Interviewer: The target is a lipoyl-binding domain-containing protein from Dehalobacter: MLEIKLNKNLCGIFKVGRVFVKEGDSVHCGEGLFTIEANKINTAIYANFEGEIISMNLAGGNVVKPDSIILTVDGQVVKESKTIIAN

The starting antibody Fv, with each chain numbered sequentially, is: VH: EVQLVESGGGVVQPGGSLRLSCAASGFTFSDIAMHWVRQAPGKGLEWVSVILWNGEYKYYADSVKGRFSISRDDSKNSLYLQMNSLRTEDTALYYCAKVRGDDEERPGSPAIDMDVWGQGTTVTVSS VL: QSVLTQPPSASGTPGQRVTISCSGSSSKFAKKRVNWYQQLPGTAPKLLIYSNDERPSGVPDRFSGSKSGTSASLAISGLQSEDEADYYCAADIIKSPGVFGGGTKLTVL

The predicted pose of the binder on its target:
Amino acid sequence: MLEIKLNKNLCGIFKVGRVFVKEGDSVHCGEGLFTIEANKINTAIYANFEGEIISMNLAGGNVVKPDSIILTVDGQVVKESKTIIAN
Amino acid sequence: EVQLVESGGGVVQPGGSLRLSCAASGFTFSDIAMHWVRQAPGKGLEWVSVILWNGEYKYYADSVKGRFSISRDDSKNSLYLQMNSLRTEDTALYYCAKVRGDDEERPGSPAIDMDVWGQGTTVTVSS
Amino acid sequence: QSVLTQPPSASGTPGQRVTISCSGSSSKFAKKRVNWYQQLPGTAPKLLIYSNDERPSGVPDRFSGSKSGTSASLAISGLQSEDEADYYCAADIIKSPGVFGGGTKLTVL
């Protein structure tokens, strides 16, 4: 079971914009997961893992803390990422 | 208008190689995932491979892993499929297809949403 | 063999409602998104339904999709002779980002 976190090295306050995934979705490395908004800049967050989404702590308009668990996934890490950490 | 045109099909012996091309126009090619899907004569659709928007992520059907290689050249709006160690079972009409999306939807479109397809190029593998 | 099961054929007369089923072999299929593709004779496939029940622009509303449990369904109401085609369901399965059902040949009598 992977826990997916926003990388703590991303400084600032992050608000969730659009969420592209739901519980039960199959996700492949490089697919879009959600957007974050900081200082009027929207950034898409892409998967560095592959697997099935088991649970989500993502909703549009919510503020996310760096290093907080945003997704849990039944799967495996495929590639390192600067944006999200899968453990 | 979105268009996809495949080329590079032909007749080849088992063990041979072919390189398919797909020329794209009418959309921002660099932002869109692209697929190859094949259809053997009289048979159904079989997914072959996908390459995601920046060329960084590639996936293959088990039946072609290790033999086929997908690539893209965004400066030429072109998708490629290098097919090696061809088998008679690879005989099919090969389509390229793009993933659904506009600028606002592209990061969020599931890879399976293949909205525009080419007309295909025929590959025949026979002795 | 396909992990998505469709009947190999279906038929109807003009004006009728026809349904085409698509079943997954796993209970996890209940949460998967299903697409439907139409392939007219001698042509490339066309995306007909995505995300279980969404229609792309240009697809008439007499085509509808639904999903319940491990079964997805394409419904065609007001059947027309030009609907004679092969219909494929597709889903994103863990081992493969694109898996098609075996296809259903629809005949309009």
């Amino acid at each position: 079971m992977l826990e997916i976190k926003l990388n703590k090295n991303l400084c600032g306050i992050f608000k969730v914009g659009r969420v592209f995934v739901k519980e039960g979705d199959s996700v492949h490395c490089g697919e879009g997961l959600f957007t974050i908004e900081a200082n009027k800049i929207n950034t898409a967050i892409y998967a560095n893992f592959e697997g099935e989404i088991i649970s989500m702590n993502l909703a549009g308009g919510n503020v996310v803390k760096p290093d907080s668990i945003i997704l849990t996934v039944d799967g495996q890490v495929v590639k390192e990422s600067k944006t999200i950490i899968a453990n | 208008e979105v268009q996809l045109v495949e080329s590079g099909g032909g007749v080849v012996q088992p063990g041979g190689s072919l390189r398919l091309s797909c020329a794209a126009s009418g959309f921002t090619f660099s932002d869109i995932a692209m697929h190859w899907v094949r259809q053997a004569p009289g048979k159904g659709l079989e997914w072959v491979s996908v390459i995601l928007w920046n060329g960084e992520y590639k996936y293959y059907a088990d039946s072609v892993k290790g033999r086929f290689s997908i690539s893209r050249d965004d400066s030429k709006n072109s998708l490629y499929l290098q097919m090696n160690s061809l088998r008679t079972e690879d005989t099919a009409l090969y389509y390229c297809a793009k993933v659904r999306g506009d600028d606002e939807e592209r990061p969020g479109s599931p890879a399976i949403d293949m909205d525009v397809w080419g007309q295909g190029t025929t590959v025949t593998v026979s002795s | 063999q396909s992990v998505l099961t469709q009947p190999p054929s279906a038929s109807g007369t003009p004006g009728q409602r026809v349904t085409i089923s698509c079943s997954g072999s796993s209970s996890k299929f209940a949460k998967k998104r299903v697409n439907w593709y139409q392939q007219l004779p001698g042509t490339a496939p066309k995306l007909l339904i995505y995300s279980n029940d969404e229609r792309p622009s240009g697809v008439p509303d007499r085509f509808s999709g639904s999903k319940s449990g491990t079964s997805a369904s394409l419904a065609i109401s007001g059947l027309q002779s030009e609907d004679e085609a092969d219909y494929y369901c597709a889903a994103d399965i863990i081992k493969s980002p694109g898996v098609f059902g075996g296809g259903t040949k629809l005949t309009v009598l």

Where do they meet?

Designer: The heavy chain covers target F20, C29 through G32, Y46 and K79. The light chain meets target K22 through S26, H28 and E52. All structures and binding outcomes here are computed, not measured.

Interviewer: Light K32 hydrogen-bonds to target G24 and S26 and forms a salt bridge with E52. Light D92 bonds to target S26 and H28, near the like-charged E31. Does light K32N/D92N give a stronger predicted partner?

Designer: No, a weaker one. No reliable binding arrangement emerges. Losing the salt bridge may contribute, but the mutations aren't separated.

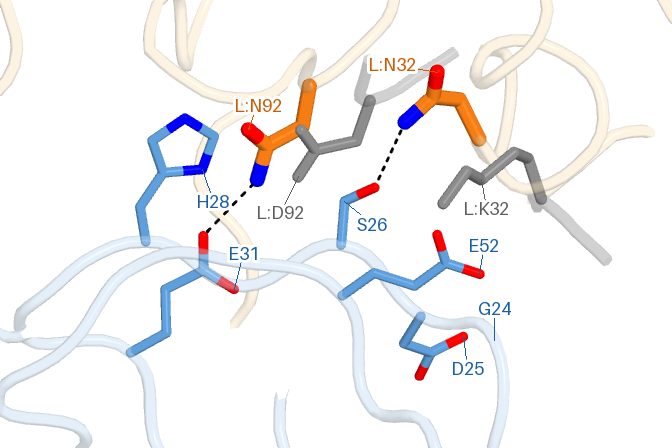
Light K32N/D92N near target G24, S26, H28 and E52, with old side chains gray, new ones orange and target residues blue. The close-ups each come from a single predicted structure, whose polar contacts are dashed; the discussion ignores those that don't recur across predictions.

Interviewer: Heavy R106 has no lasting contact, and light I93 grazes target S26 and H28. Does heavy R106P/light I93L undermine predicted binding?

Designer: No, it builds on it and becomes the reference. Neither position gains a contact, but heavy D102 now pairs with target R18, and heavy E105 replaces heavy P107 against target F20. Proline may reshape the loop, though either mutation could be responsible.

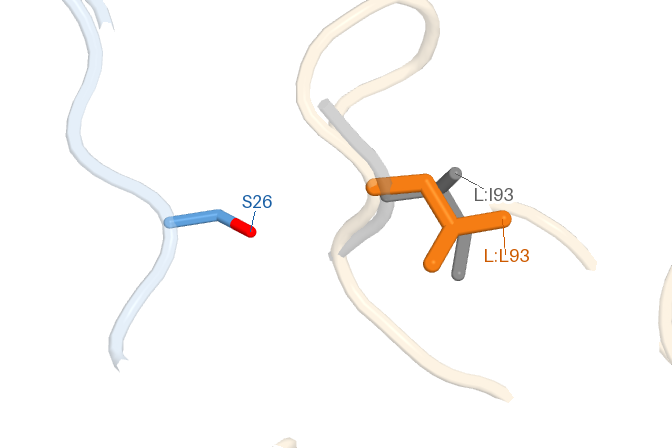
Light I93L beside target S26.

Interviewer: Heavy P110 makes no consistent contact, while light I94 rests on target S26 and G51. Is heavy P110I/light I94V a predicted affinity gain?

Designer: Yes, and both carry forward. Heavy I110 brushes target E31. Light V94 adds contact with target E52 and a backbone bond to S26, and light L93's backbone bonds to target H28, although heavy P107 leaves target Y46. The pair may seat the light loop more closely.

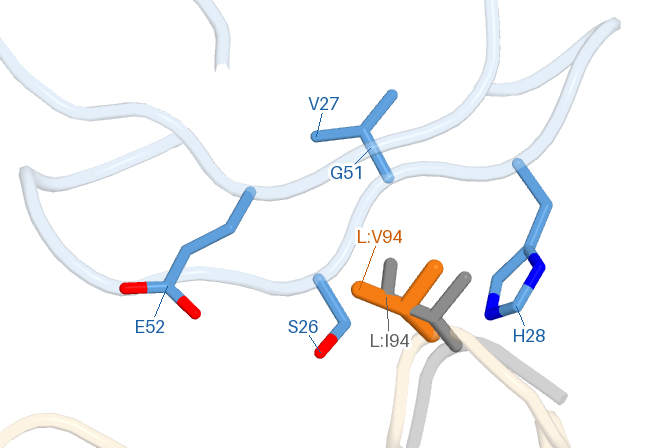
Light I94V among target S26, H28, G51 and E52.

Interviewer: Heavy M114 has no regular target contact. What does heavy M114I do to the complex's predicted strength?

Designer: It weakens it. Isoleucine makes no lasting contact either, so the contacts don't explain the loss.

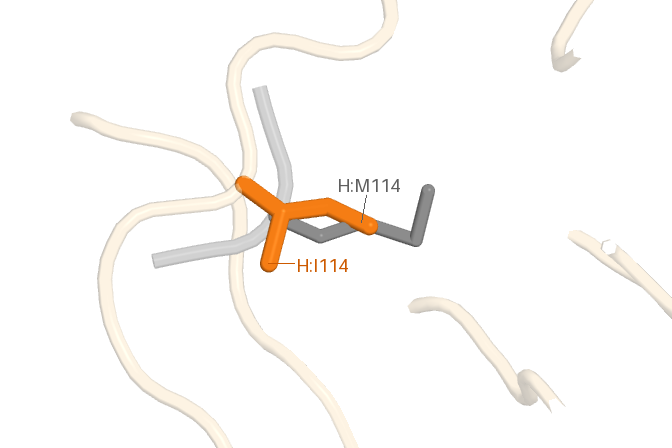
Heavy M114I, with no target residue close enough to draw.

Interviewer: Light R33 bonds to target F20's backbone, lies against the like-charged K22 and pairs with D25. Does light R33Y make a weaker predicted binder?

Designer: Yes, far weaker, with no dependable placement. Tyrosine cannot form the salt bridge to target D25, which probably anchors this edge.

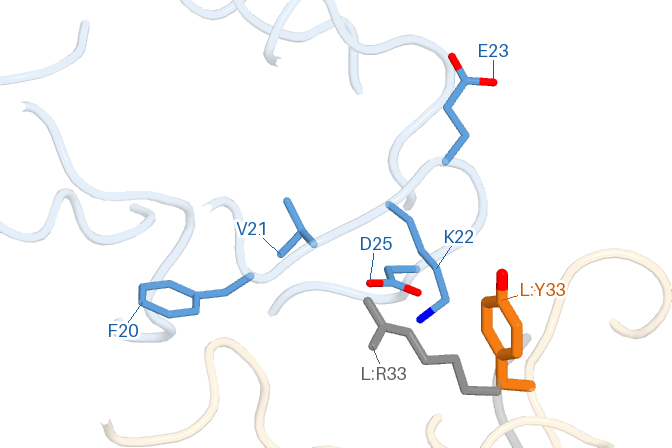
Light R33Y near target F20, K22 and D25.

Interviewer: Heavy Y57 lies against target C29, G30 and K79. Light V94 touches target S26, G51 and E52. Is heavy Y57R/light V94A a stronger partner in the model?

Designer: No, a much weaker one, whose position is uncertain. Arginine could repel target K79, and alanine offers less packing surface; either might matter.

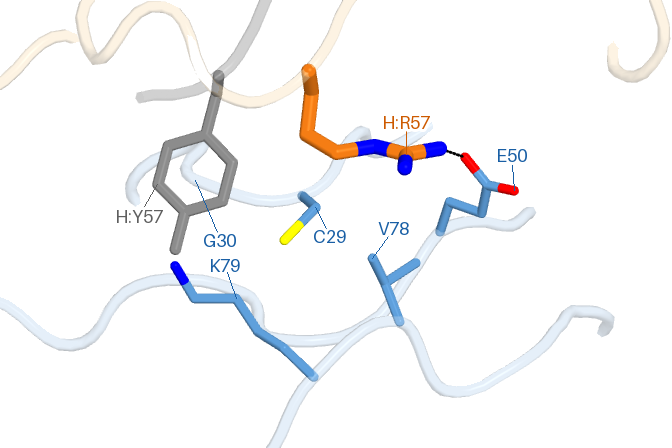
Heavy Y57R near target C29, G30 and K79.

Interviewer: Heavy G108 shares a backbone hydrogen bond with target G32, and light D92 bonds to target S26 and H28. Does heavy G108V/light D92G undermine the reference's predicted binding?

Designer: Yes, it does. Valine keeps the bond and nestles against target F20 and G32, while heavy E104 gains a salt bridge to target R18. But light G92 loses both bonds and only skims target S26, which may outweigh those gains.

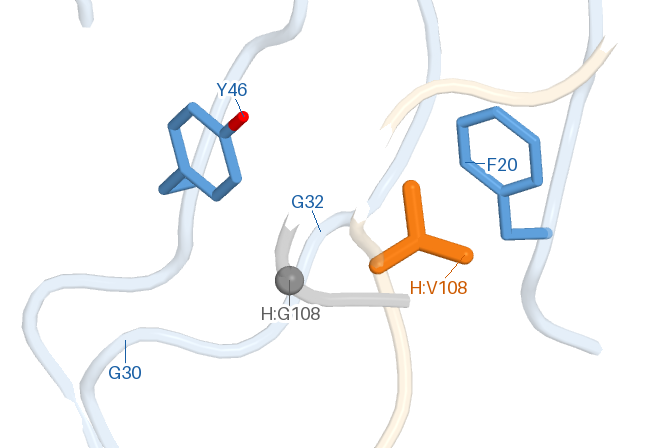
Heavy G108V near target F20, G32 and Y46.

Interviewer: Light L93 bonds to target H28 through its backbone. Is light L93N expected to raise affinity?

Designer: No, predicted affinity falls. The bond survives, and light V94 even gains contacts with target H28 and E50, so the cause is unclear.

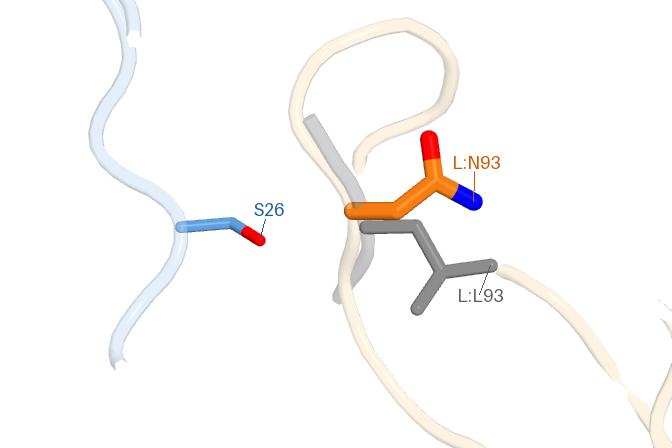
Light L93N beside target S26.

Interviewer: Light K28 forms salt bridges with target E52 and D74. How does light K28N affect the modelled complex?

Designer: It weakens it. Asparagine touches and hydrogen-bonds to target E52, but both salt bridges go, as does light R33's bond to target F20. This acidic patch seems to prefer a positive charge.

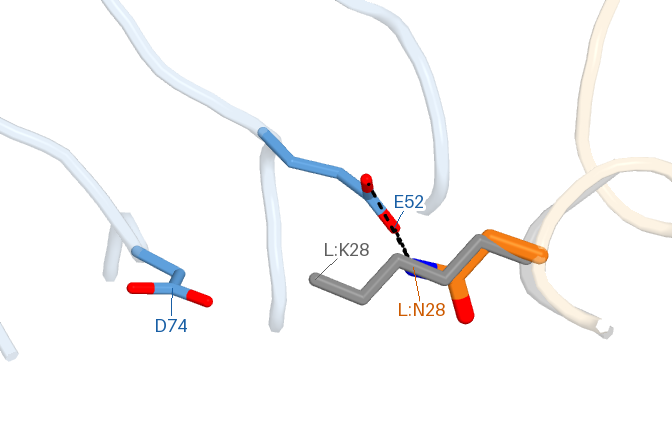
Light K28N near target E52 and D74.

Interviewer: The next step is heavy Y57L, replacing the ring against target C29, G30 and K79. Is predicted binding weaker?

Designer: Yes, much weaker, and the model finds no convincing fit. Leucine is hydrophobic, but probably cannot cover this surface as a broad, flat ring does.

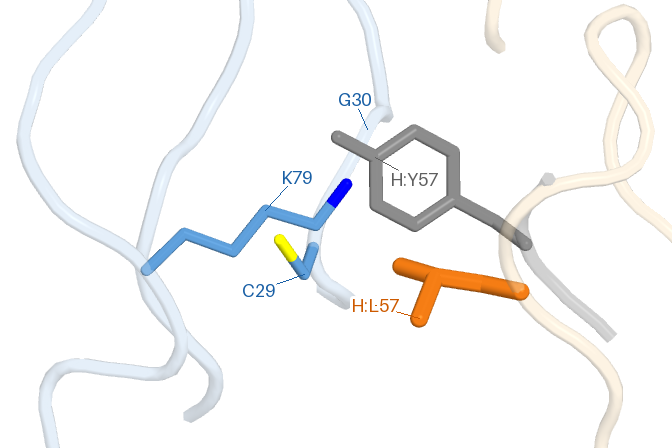
Heavy Y57L beside target C29, G30 and K79.

Interviewer: Light S51 just reaches target K22, and light P97 sits against target H28. Does light S51Y/P97N give a stronger predicted partner?

Designer: No, a far weaker one that cannot be placed with confidence. Tyrosine might crowd target K22, or losing proline might loosen the loop at target H28.

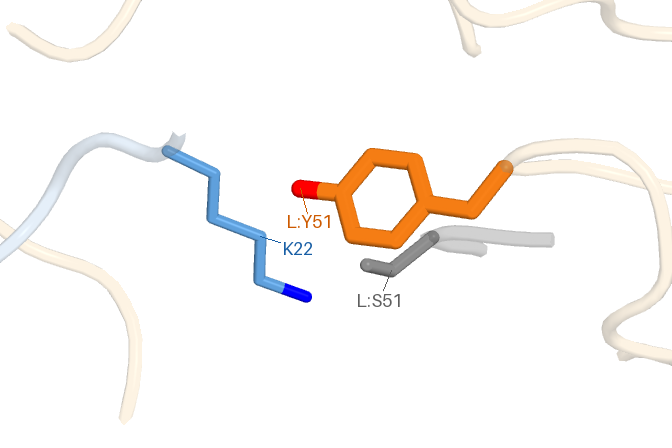
Light S51Y beside target K22.

Interviewer: Heavy Y57 covers target C29, G30 and K79, and heavy G108 bonds to target G32. Does heavy Y57L/G108I undermine predicted binding?

Designer: Yes, though less severely than heavy Y57L alone. Leucine retains only target C29. Isoleucine keeps the backbone bond and presses against target F20 and G32, which may partly compensate.

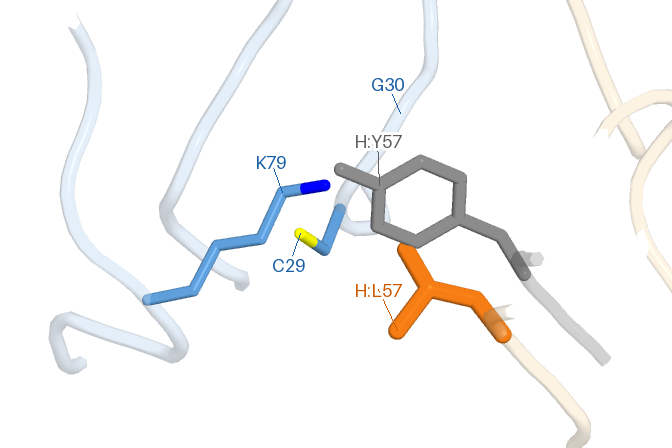
Heavy Y57L near target C29, G30 and K79.

Interviewer: Light S51 grazes target K22, and light L93's backbone bonds to target H28. Does light S51Q/L93H improve computed affinity?

Designer: No, it reduces it. Glutamine loses that faint contact, while histidine keeps the bond. Together with light L93N, this hints that the position prefers a nonpolar side chain, but histidine isn't tested alone.

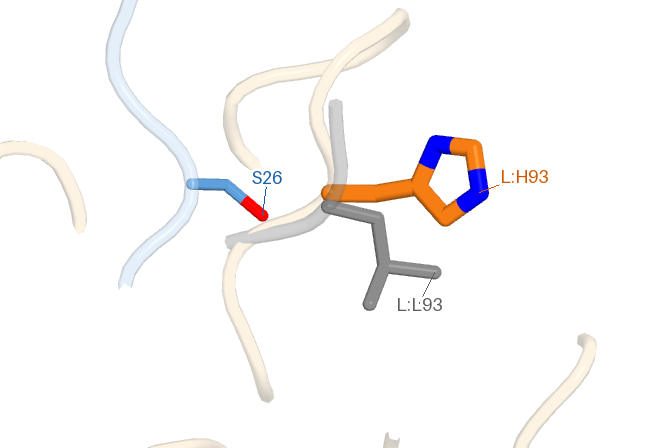
Light L93H beside target S26.

Interviewer: In the reference, heavy P106 leans on target F20. What does heavy P106Y do to predicted binding strength?

Designer: Nothing notable, so proline stays. Tyrosine touches target F20, T35 and A44 and bonds to N42's backbone. More contacts don't guarantee a better prediction.

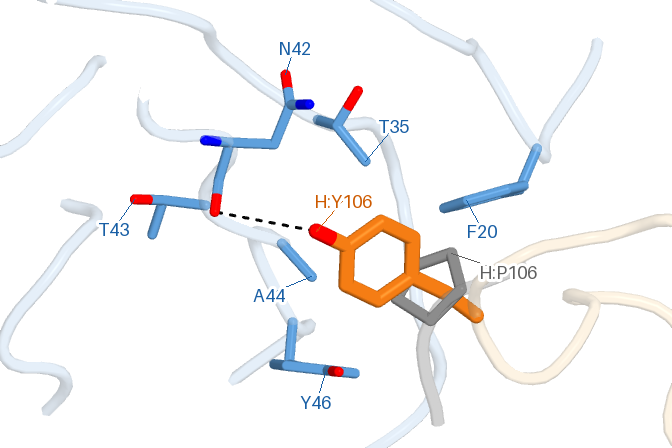
Heavy P106Y among target F20, T35, N42 and A44.

Interviewer: Heavy G108 holds target G32 only through its backbone. Does heavy G108H make a weaker predicted binder?

Designer: Not weaker; far stronger, and it becomes the reference. Histidine keeps the bond and settles against target F20 and G32, while light K31's backbone bonds to target K22. Its ring may suit the phenylalanine. Valine and isoleucine reach the same residues, but come with other mutations, so they can't be ranked fairly against it.

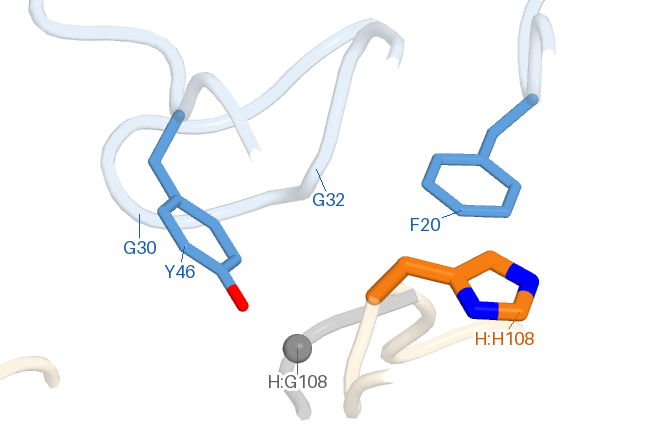
Heavy G108H near target F20, G32 and Y46.

Interviewer: Which design is best overall?

Designer: The one with heavy R106P/G108H/P110I and light I93L/I94V. It is predicted to bind far better than the start, with moderate confidence in its interface: VH: EVQLVESGGGVVQPGGSLRLSCAASGFTFSDIAMHWVRQAPGKGLEWVSVILWNGEYKYYADSVKGRFSISRDDSKNSLYLQMNSLRTEDTALYYCAKVRGDDEEPPHSIAIDMDVWGQGTTVTVSS VL: QSVLTQPPSASGTPGQRVTISCSGSSSKFAKKRVNWYQQLPGTAPKLLIYSNDERPSGVPDRFSGSKSGTSASLAISGLQSEDEADYYCAADLVKSPGVFGGGTKLTVL

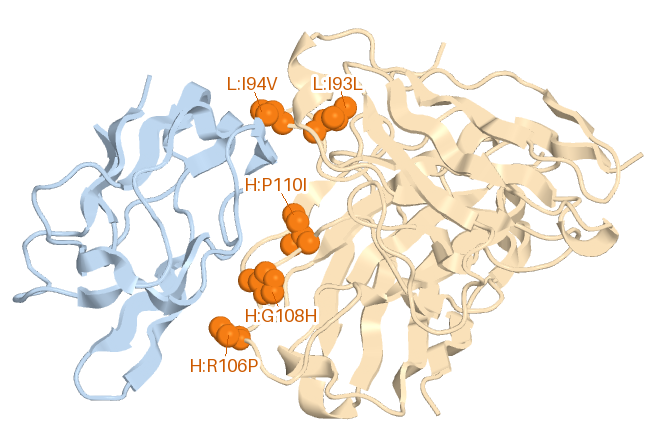
The final complex, target pale blue and binder pale orange, with side chains that differ from the start as orange spheres.

Interviewer: What does this target want from a binder?

Designer: The predictions favor tyrosine at heavy 57, over target C29, G30 and K79, and histidine at heavy 108, against target F20 and G32. They favor positive charges at light 28 and 33, facing target E52, D74 and D25. On evidence from paired mutations only, they also favor light K32 by target E52, and light D92, V94 and P97 along target S26 and H28. Leucine suits light 93, while heavy 106 accepts proline or tyrosine.

They argue against removing those positive charges, replacing heavy Y57 with leucine, making light 93 polar, or assuming that a residue without target contacts, such as heavy M114, is free to change.